# Designing a minibinder for canine elongation factor 1 epsilon-1

The target is eukaryotic translation elongation factor 1 epsilon-1, isoform X2, from Canis lupus.

Target sequence: MGGEPCCPGPAPASSSCRKMAAAAELTLLEKSLGLSKGNKYSAQGERQIPVLQTNNGPSLTGLTTIAAHLVKQANKEYLLGSTAEEKAIVQQWLEYRVTRVDGHSNKDDIRTLLKDLNSYLEDKVYLTGYNFTLADILLYYGLHRFILSSS

Starting binder: QSKSELLKLLFEIFIRQIAKAIKRLRKSGNSKEKEKAKEQLIELAEFFKEFFEEILEEFIKSN

A model of the two together, with the target as the first chain:
């Protein structure tokens, strides 16, 4: 199920579309990280929060929590930031993804989010400044999904 | 306001990011910094390839 498009043309926009999108996004992240796949994702609650059942540990809940786990599984922990300051910036942008992009209100405007991002990046290569991180990956995925879900 | 216009804006930001990453690589004089910049650009390119393919598939389906 994770490999199929989550929004078939005739189907109405729904929570099931969001559920499929989260699993597809995490599968795409696995591919980009070079992980051999095999993870299966379920969804929890009305907001369809992704859940990953680990083999020998607790289940992991939440897109950014699971993504950070995958980064560590891939031995690419540097994608979470190298210095304390970079780690904080990464965490700030992951929170932005969850609260402003995924949790946007009726008053949030995707054009404003894109304008703000463009302004923020004016003097930077990546969100942390000079290092490519998980924040860069998940923000672009989230904004892309937001654009596709808008009508 | 159309999805096509919004996708163009997102692409423009992403393309500028790639352009800046390439510029940083070309301007690096220190061998260690140049190798780090190269590795990061390769990761960005791999991410962009997957992202770009996903966007193209969505665009094709909408047409």
């Amino acid at each position: 199920m994770g490999g199929e498009p989550c929004c078939p043309g005739p189907a109405p926009a729904s929570s099931s579309c969001r559920k499929m999108a989260a699993a597809a996004e995490l599968t795409l992240l696995e591919k980009s990280l070079g992980l051999s796949k095999g993870n299966k994702y379920s969804a929890q609650g009305e907001r369809q929060i992704p859940v990953l059942q680990t083999n020998n540990g607790p289940s992991l809940t939440g897109l950014t929590t699971i993504a950070a786990h995958l980064v560590k599984q891939a031995n690419k922990e540097y994608l979470l930031g190298s210095t304390a300051e970079e780690k904080a910036i990464v965490q700030q942008w992951l929170e932005y993804r969850v609260t402003r992009v995924d949790g946007h209100s009726n008053k949030d405007d995707i054009r404003t989010l894109l304008k703000d991002l463009n302004s923020y990046l004016e003097d930077k290569v990546y969100l942390t400044g000079y290092n490519f991180t998980l924040a860069d990956i998940l923000l672009y995925y989230g904004l892309h999904r937001f654009i596709l879900s808008s009508s | 306001q159309s999805k096509s216009e919004l996708l163009k804006l997102l692409f423009e930001i992403f393309i500028r990011q790639i352009a800046k990453a390439i510029k940083r690589l070309r301007k690096s004089g220190n061998s260690k910094e140049k190798e780090k910049a190269k590795e990061q650009l390769i990761e960005l390119a791999e991410f962009f390839k997957e992202f770009f393919e996903e966007i193209l598939e969505e665009f094709i389906k909408s047409n």

Every structure and outcome here comes from computer prediction, with no laboratory measurement behind it.

## The helix 2 face and the start of helix 1

The first candidate combines Q17Y and E43F, and computed binding holds steady. The binder's Y17 keeps a hydrogen bond to target D136 but drops those to Y140 and the V125 backbone. Its F43 trades a salt bridge with target K76 for a hydrophobic patch including L33, L79 and I137. New packing may offset the lost polar contacts, and the starting design remains the baseline.

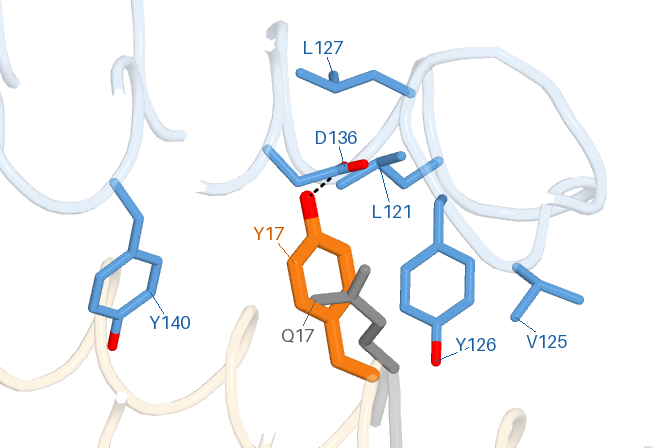
Q17Y beside target V125, Y126, D136 and Y140, with the old side chain gray, the new one orange and target residues blue. Each close-up shows one of several predicted models, with close polar atoms joined by dashes; the description keeps to bonds found in a majority of the models.

With K36V and E43H, computed binding goes down. Valine cannot make lysine's hydrogen bond to target N131. Histidine rests against target F132 but gives up glutamate's links to K76 and Y78, so both substitutions shed polar contacts.

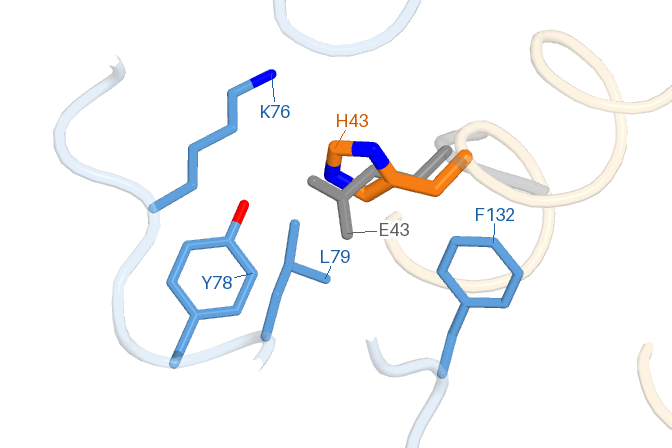
E43H with target K76, Y78 and F132.

L6V, E43G and E58D together send computed binding sharply down. The shorter V6 loses target I110 and R111, touching F146 and I147 instead, while G43 has no side chain to reach K76 or Y78. D58 still meets target L148, but the binder's K3 lets go of it.

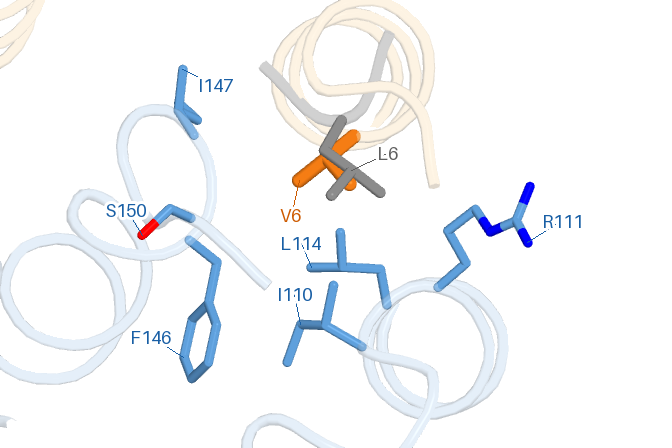
L6V among target I110, R111, F146 and I147.

Computed binding also falls with Q17N, K36E and L41K. N17 bonds to the target backbone at L121, E122 and K124 instead of reaching D136 and Y140. Neither E36 nor K41 holds a lasting contact, and the whole binder shifts, which makes the cause hard to locate.

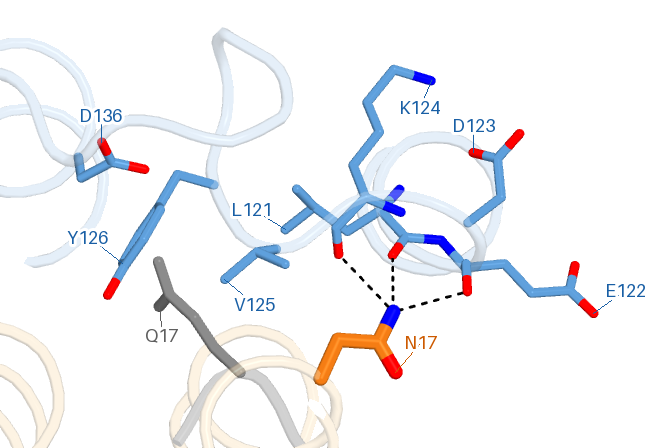
Q17N near target L121, E122, K124 and D136.

Next come L6I, R16F and E58K, and the drop in computed binding is large. I6 touches target I110 and L114 but loses R111 and I147, and F16 cannot keep arginine's hydrogen bond to N118. K58 stays against target L148, while the binder's K3 again detaches. Both candidates with a beta-branched residue at position 6 fare badly, though both also alter position 58.

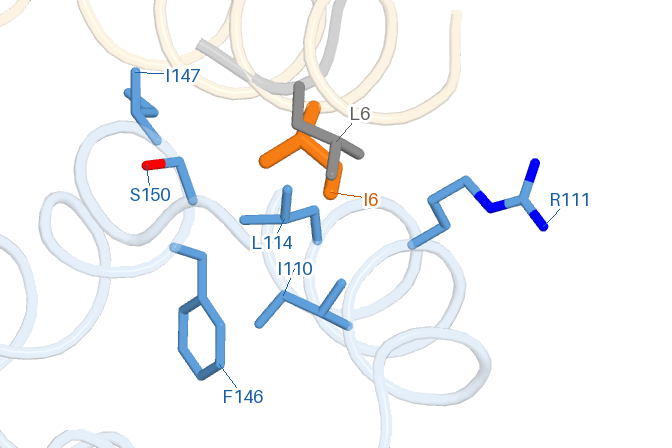
L6I with target I110, R111, L114 and I147.

Q17R, F47I and K61L leave computed binding about level. R17 finds backbone hydrogen bonds at target L121 and K124, which the binder's K20 gives up. I47 retains phenylalanine's contacts except target Y141, and position 61 has little contact to lose.

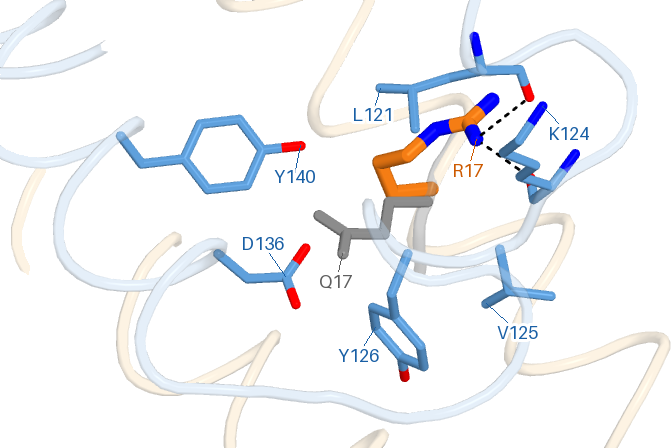
Q17R alongside target L121, K124 and V125.

Pairing Q40D with F47L makes computed binding go up. Where glutamine bonded to target N131, D40 lies against Y126 and F132 and hydrogen-bonds to the F132 backbone, a natural partner for a carboxylate. L47 keeps the aromatic ring's contacts with target F132, I137, Y140 and Y141. Either substitution could be responsible, and both enter the baseline.

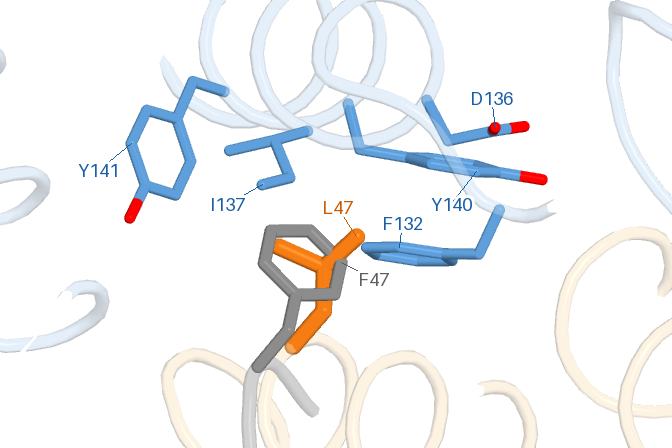
F47L facing target F132, I137, Y140 and Y141.

## The middle of helix 1 and the aromatic patch

For K3V, I13P and F51Q, computed binding goes far down. V3 loses target I147 and L148, and Q51 gains a hydrogen bond to H144 but leaves L28. Isoleucine at position 13 spanned target L114, L117, N118 and Y140, whereas proline touches only N118. Proline also lacks the backbone NH that a helix relies on.

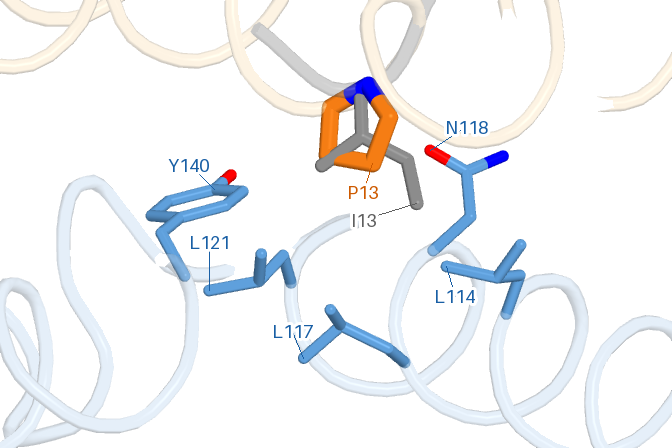
I13P opposite target L114, L117, N118 and Y140.

I13P appears again with E50D, and computed binding falls steeply. D50 exchanges a hydrogen bond to target Y141 for contact with L28, and P13 once more keeps only N118. As the substitution shared by these two candidates, proline is the likeliest cause.

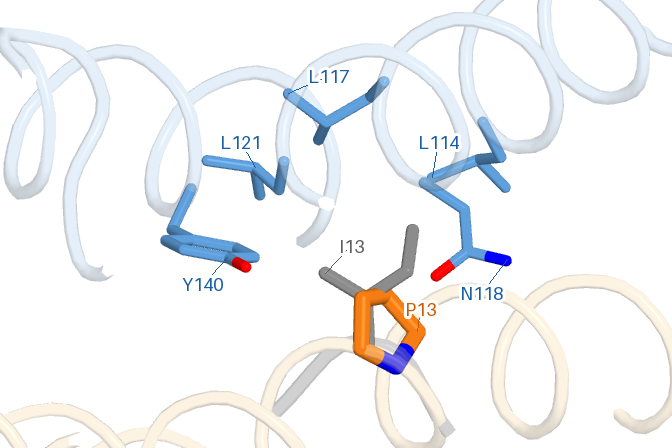
I13P and the target surface around L114, N118 and L121.

R24L with L56I makes no real difference to computed binding. L24 still leans on target Y130 but lacks arginine's hydrogen bond to its backbone, suggesting that this bond is dispensable. Position 56 stays clear of the target, and the baseline is unchanged.

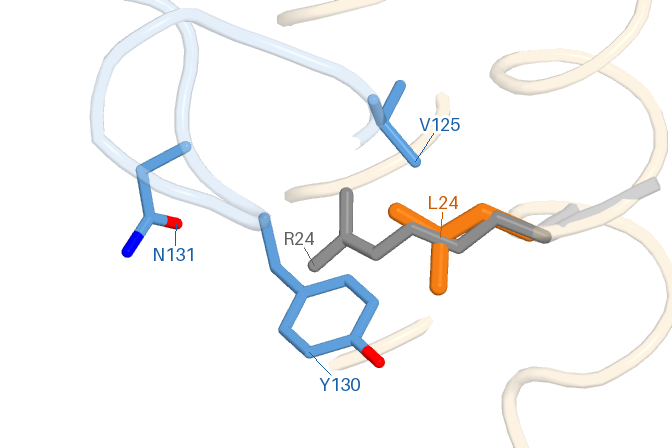
R24L next to target Y130.

Under E43Y, L44Q and L47A, computed binding goes down. Y43 hydrogen-bonds to target K76 and Y78, and Q44 adds one to Y126. A47, however, is too short to cover target I137, Y140 and Y141. The new bonds may not repay the lost hydrophobic packing, though the three effects cannot be separated.

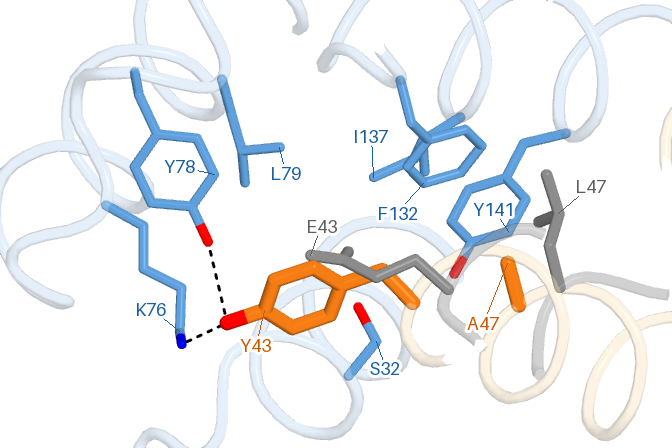
E43Y and L47A with target K76, Y78, F132, I137 and Y141.

The pair I13W and E43I brings a large fall in computed binding. W13 touches target L121 and Y140 but leaves L114, L117 and N118, and I43 loses the hydrogen bond to Y78. Nearby, the binder's L10 and Q17 lose contacts too, as might happen if tryptophan were too bulky for the site.

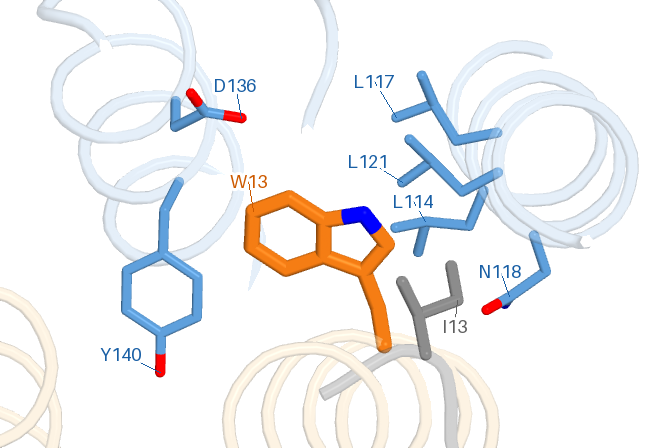
I13W among target L114, L117, L121 and Y140.

## The Y130 loop and the length of helix 1

Computed binding rises with F14M, R24L and A37R. M14 keeps phenylalanine's contact with target Y140, which the binder's F48 now reaches as well. L24 stays on target Y130, while R37, replacing an alanine with no lasting contact, hydrogen-bonds to the Y130 backbone and N131. R24L made little difference earlier, so R37's reach is a plausible explanation, although M14 may contribute. All three carry into the baseline.

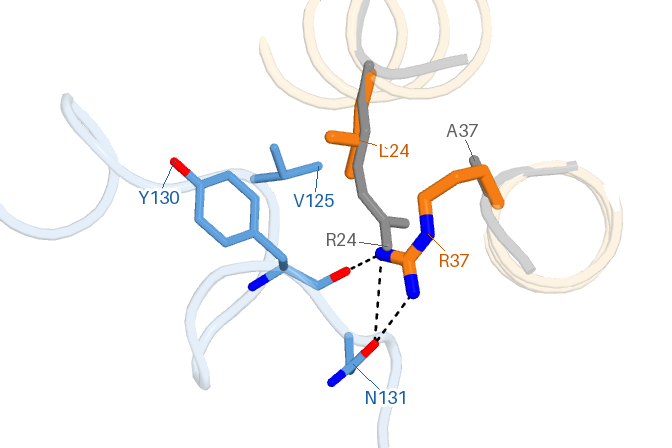
R24L and A37R by target Y130 and N131.

After L7I and S62N, computed binding is essentially unchanged. Isoleucine meets target I147 as leucine did, and position 62 remains out of contact.

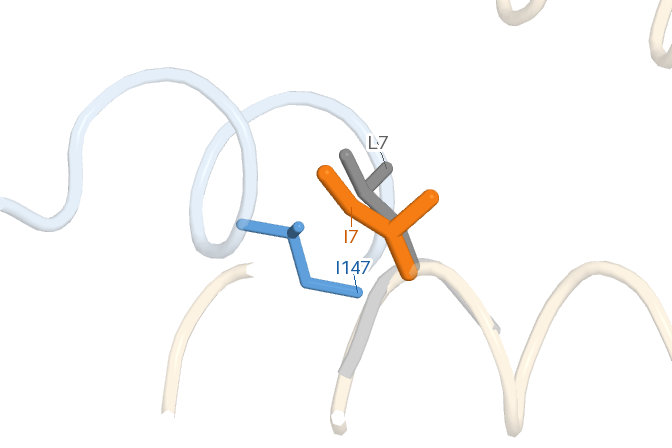
L7I against target I147.

L6Q, E43M and L47A also leave computed binding about where it was. Q6 keeps target I110 and I147, loses K107, R111 and L114, and adds a hydrogen bond to S150. M43 swaps the salt bridge with target K76 for packing on L79, and A47 only grazes Y141. The contacts do not fully explain this tolerance, but it shows that neither L6 nor L47 is indispensable in the predictions.

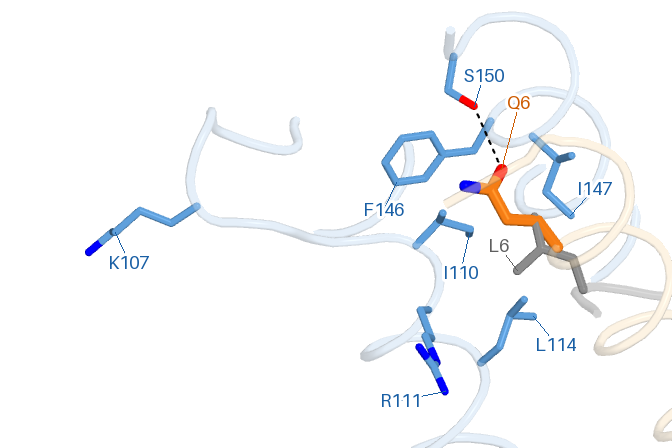
L6Q near target I110, I147 and S150.

With I13V and K36R, computed binding stays flat. V13 loses target L114 but keeps L117 and N118, a milder change than proline or tryptophan caused. R36 gains a hydrogen bond to the target's F132 backbone, which may compensate. Neither substitution is kept.

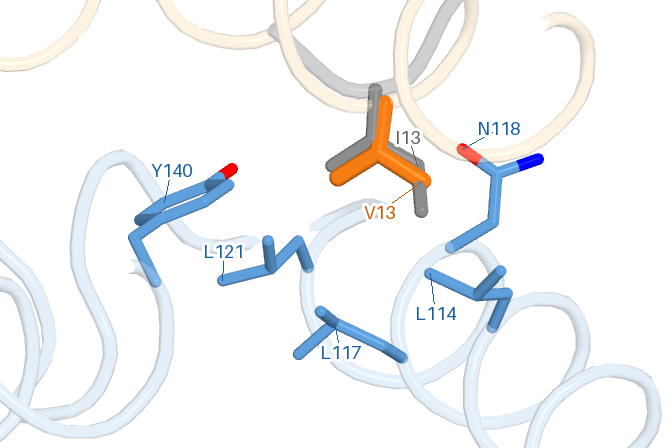
I13V with target L114, L117 and N118.

## What this target wants

The best design overall carries F14M, R24L, A37R, Q40D and F47L. Its computed binding is above that of the starting design, and its interface is predicted with confidence.

Final binder: QSKSELLKLLFEIMIRQIAKAIKLLRKSGNSKEKEKRKEDLIELAELFKEFFEEILEEFIKSN

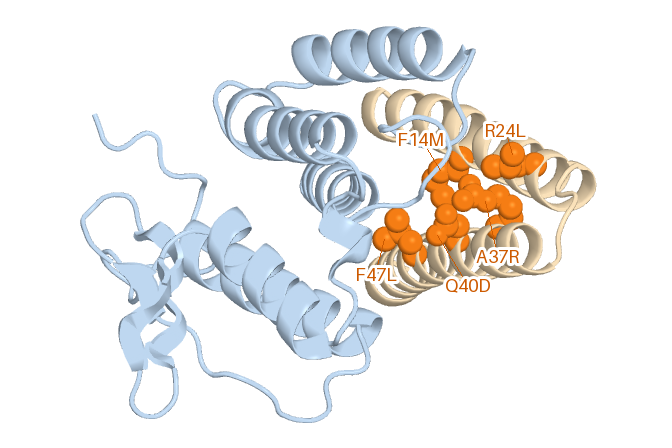
The final complex, with the target pale blue, the binder pale orange and side chains that differ from the start as orange spheres.

The predictions favor a hydrophobic stripe along binder helix 1. L6, L10, I13 and M14 together cover target I110, L114, L117, Y140 and I147, while K3 holds L148. Position 13 appears to need a modest aliphatic side chain, either isoleucine or valine. Q17 and K20 add hydrogen bonds to the target backbone around V125, and tyrosine or arginine is tolerated at 17.

On binder helix 2, the favored arrangement has L44 and L47 against the aromatic patch around target F132, with R37 and D40 bonding to the Y130–F132 loop. Position 43 accommodates glutamate, for a salt bridge to target K76, or phenylalanine or methionine, which reach L79.

The predictions argue most clearly against proline at binder position 13. Tryptophan there, valine or isoleucine at 6, asparagine at 17, and valine or glutamate at 36 also look best avoided, though each is tested only alongside other substitutions.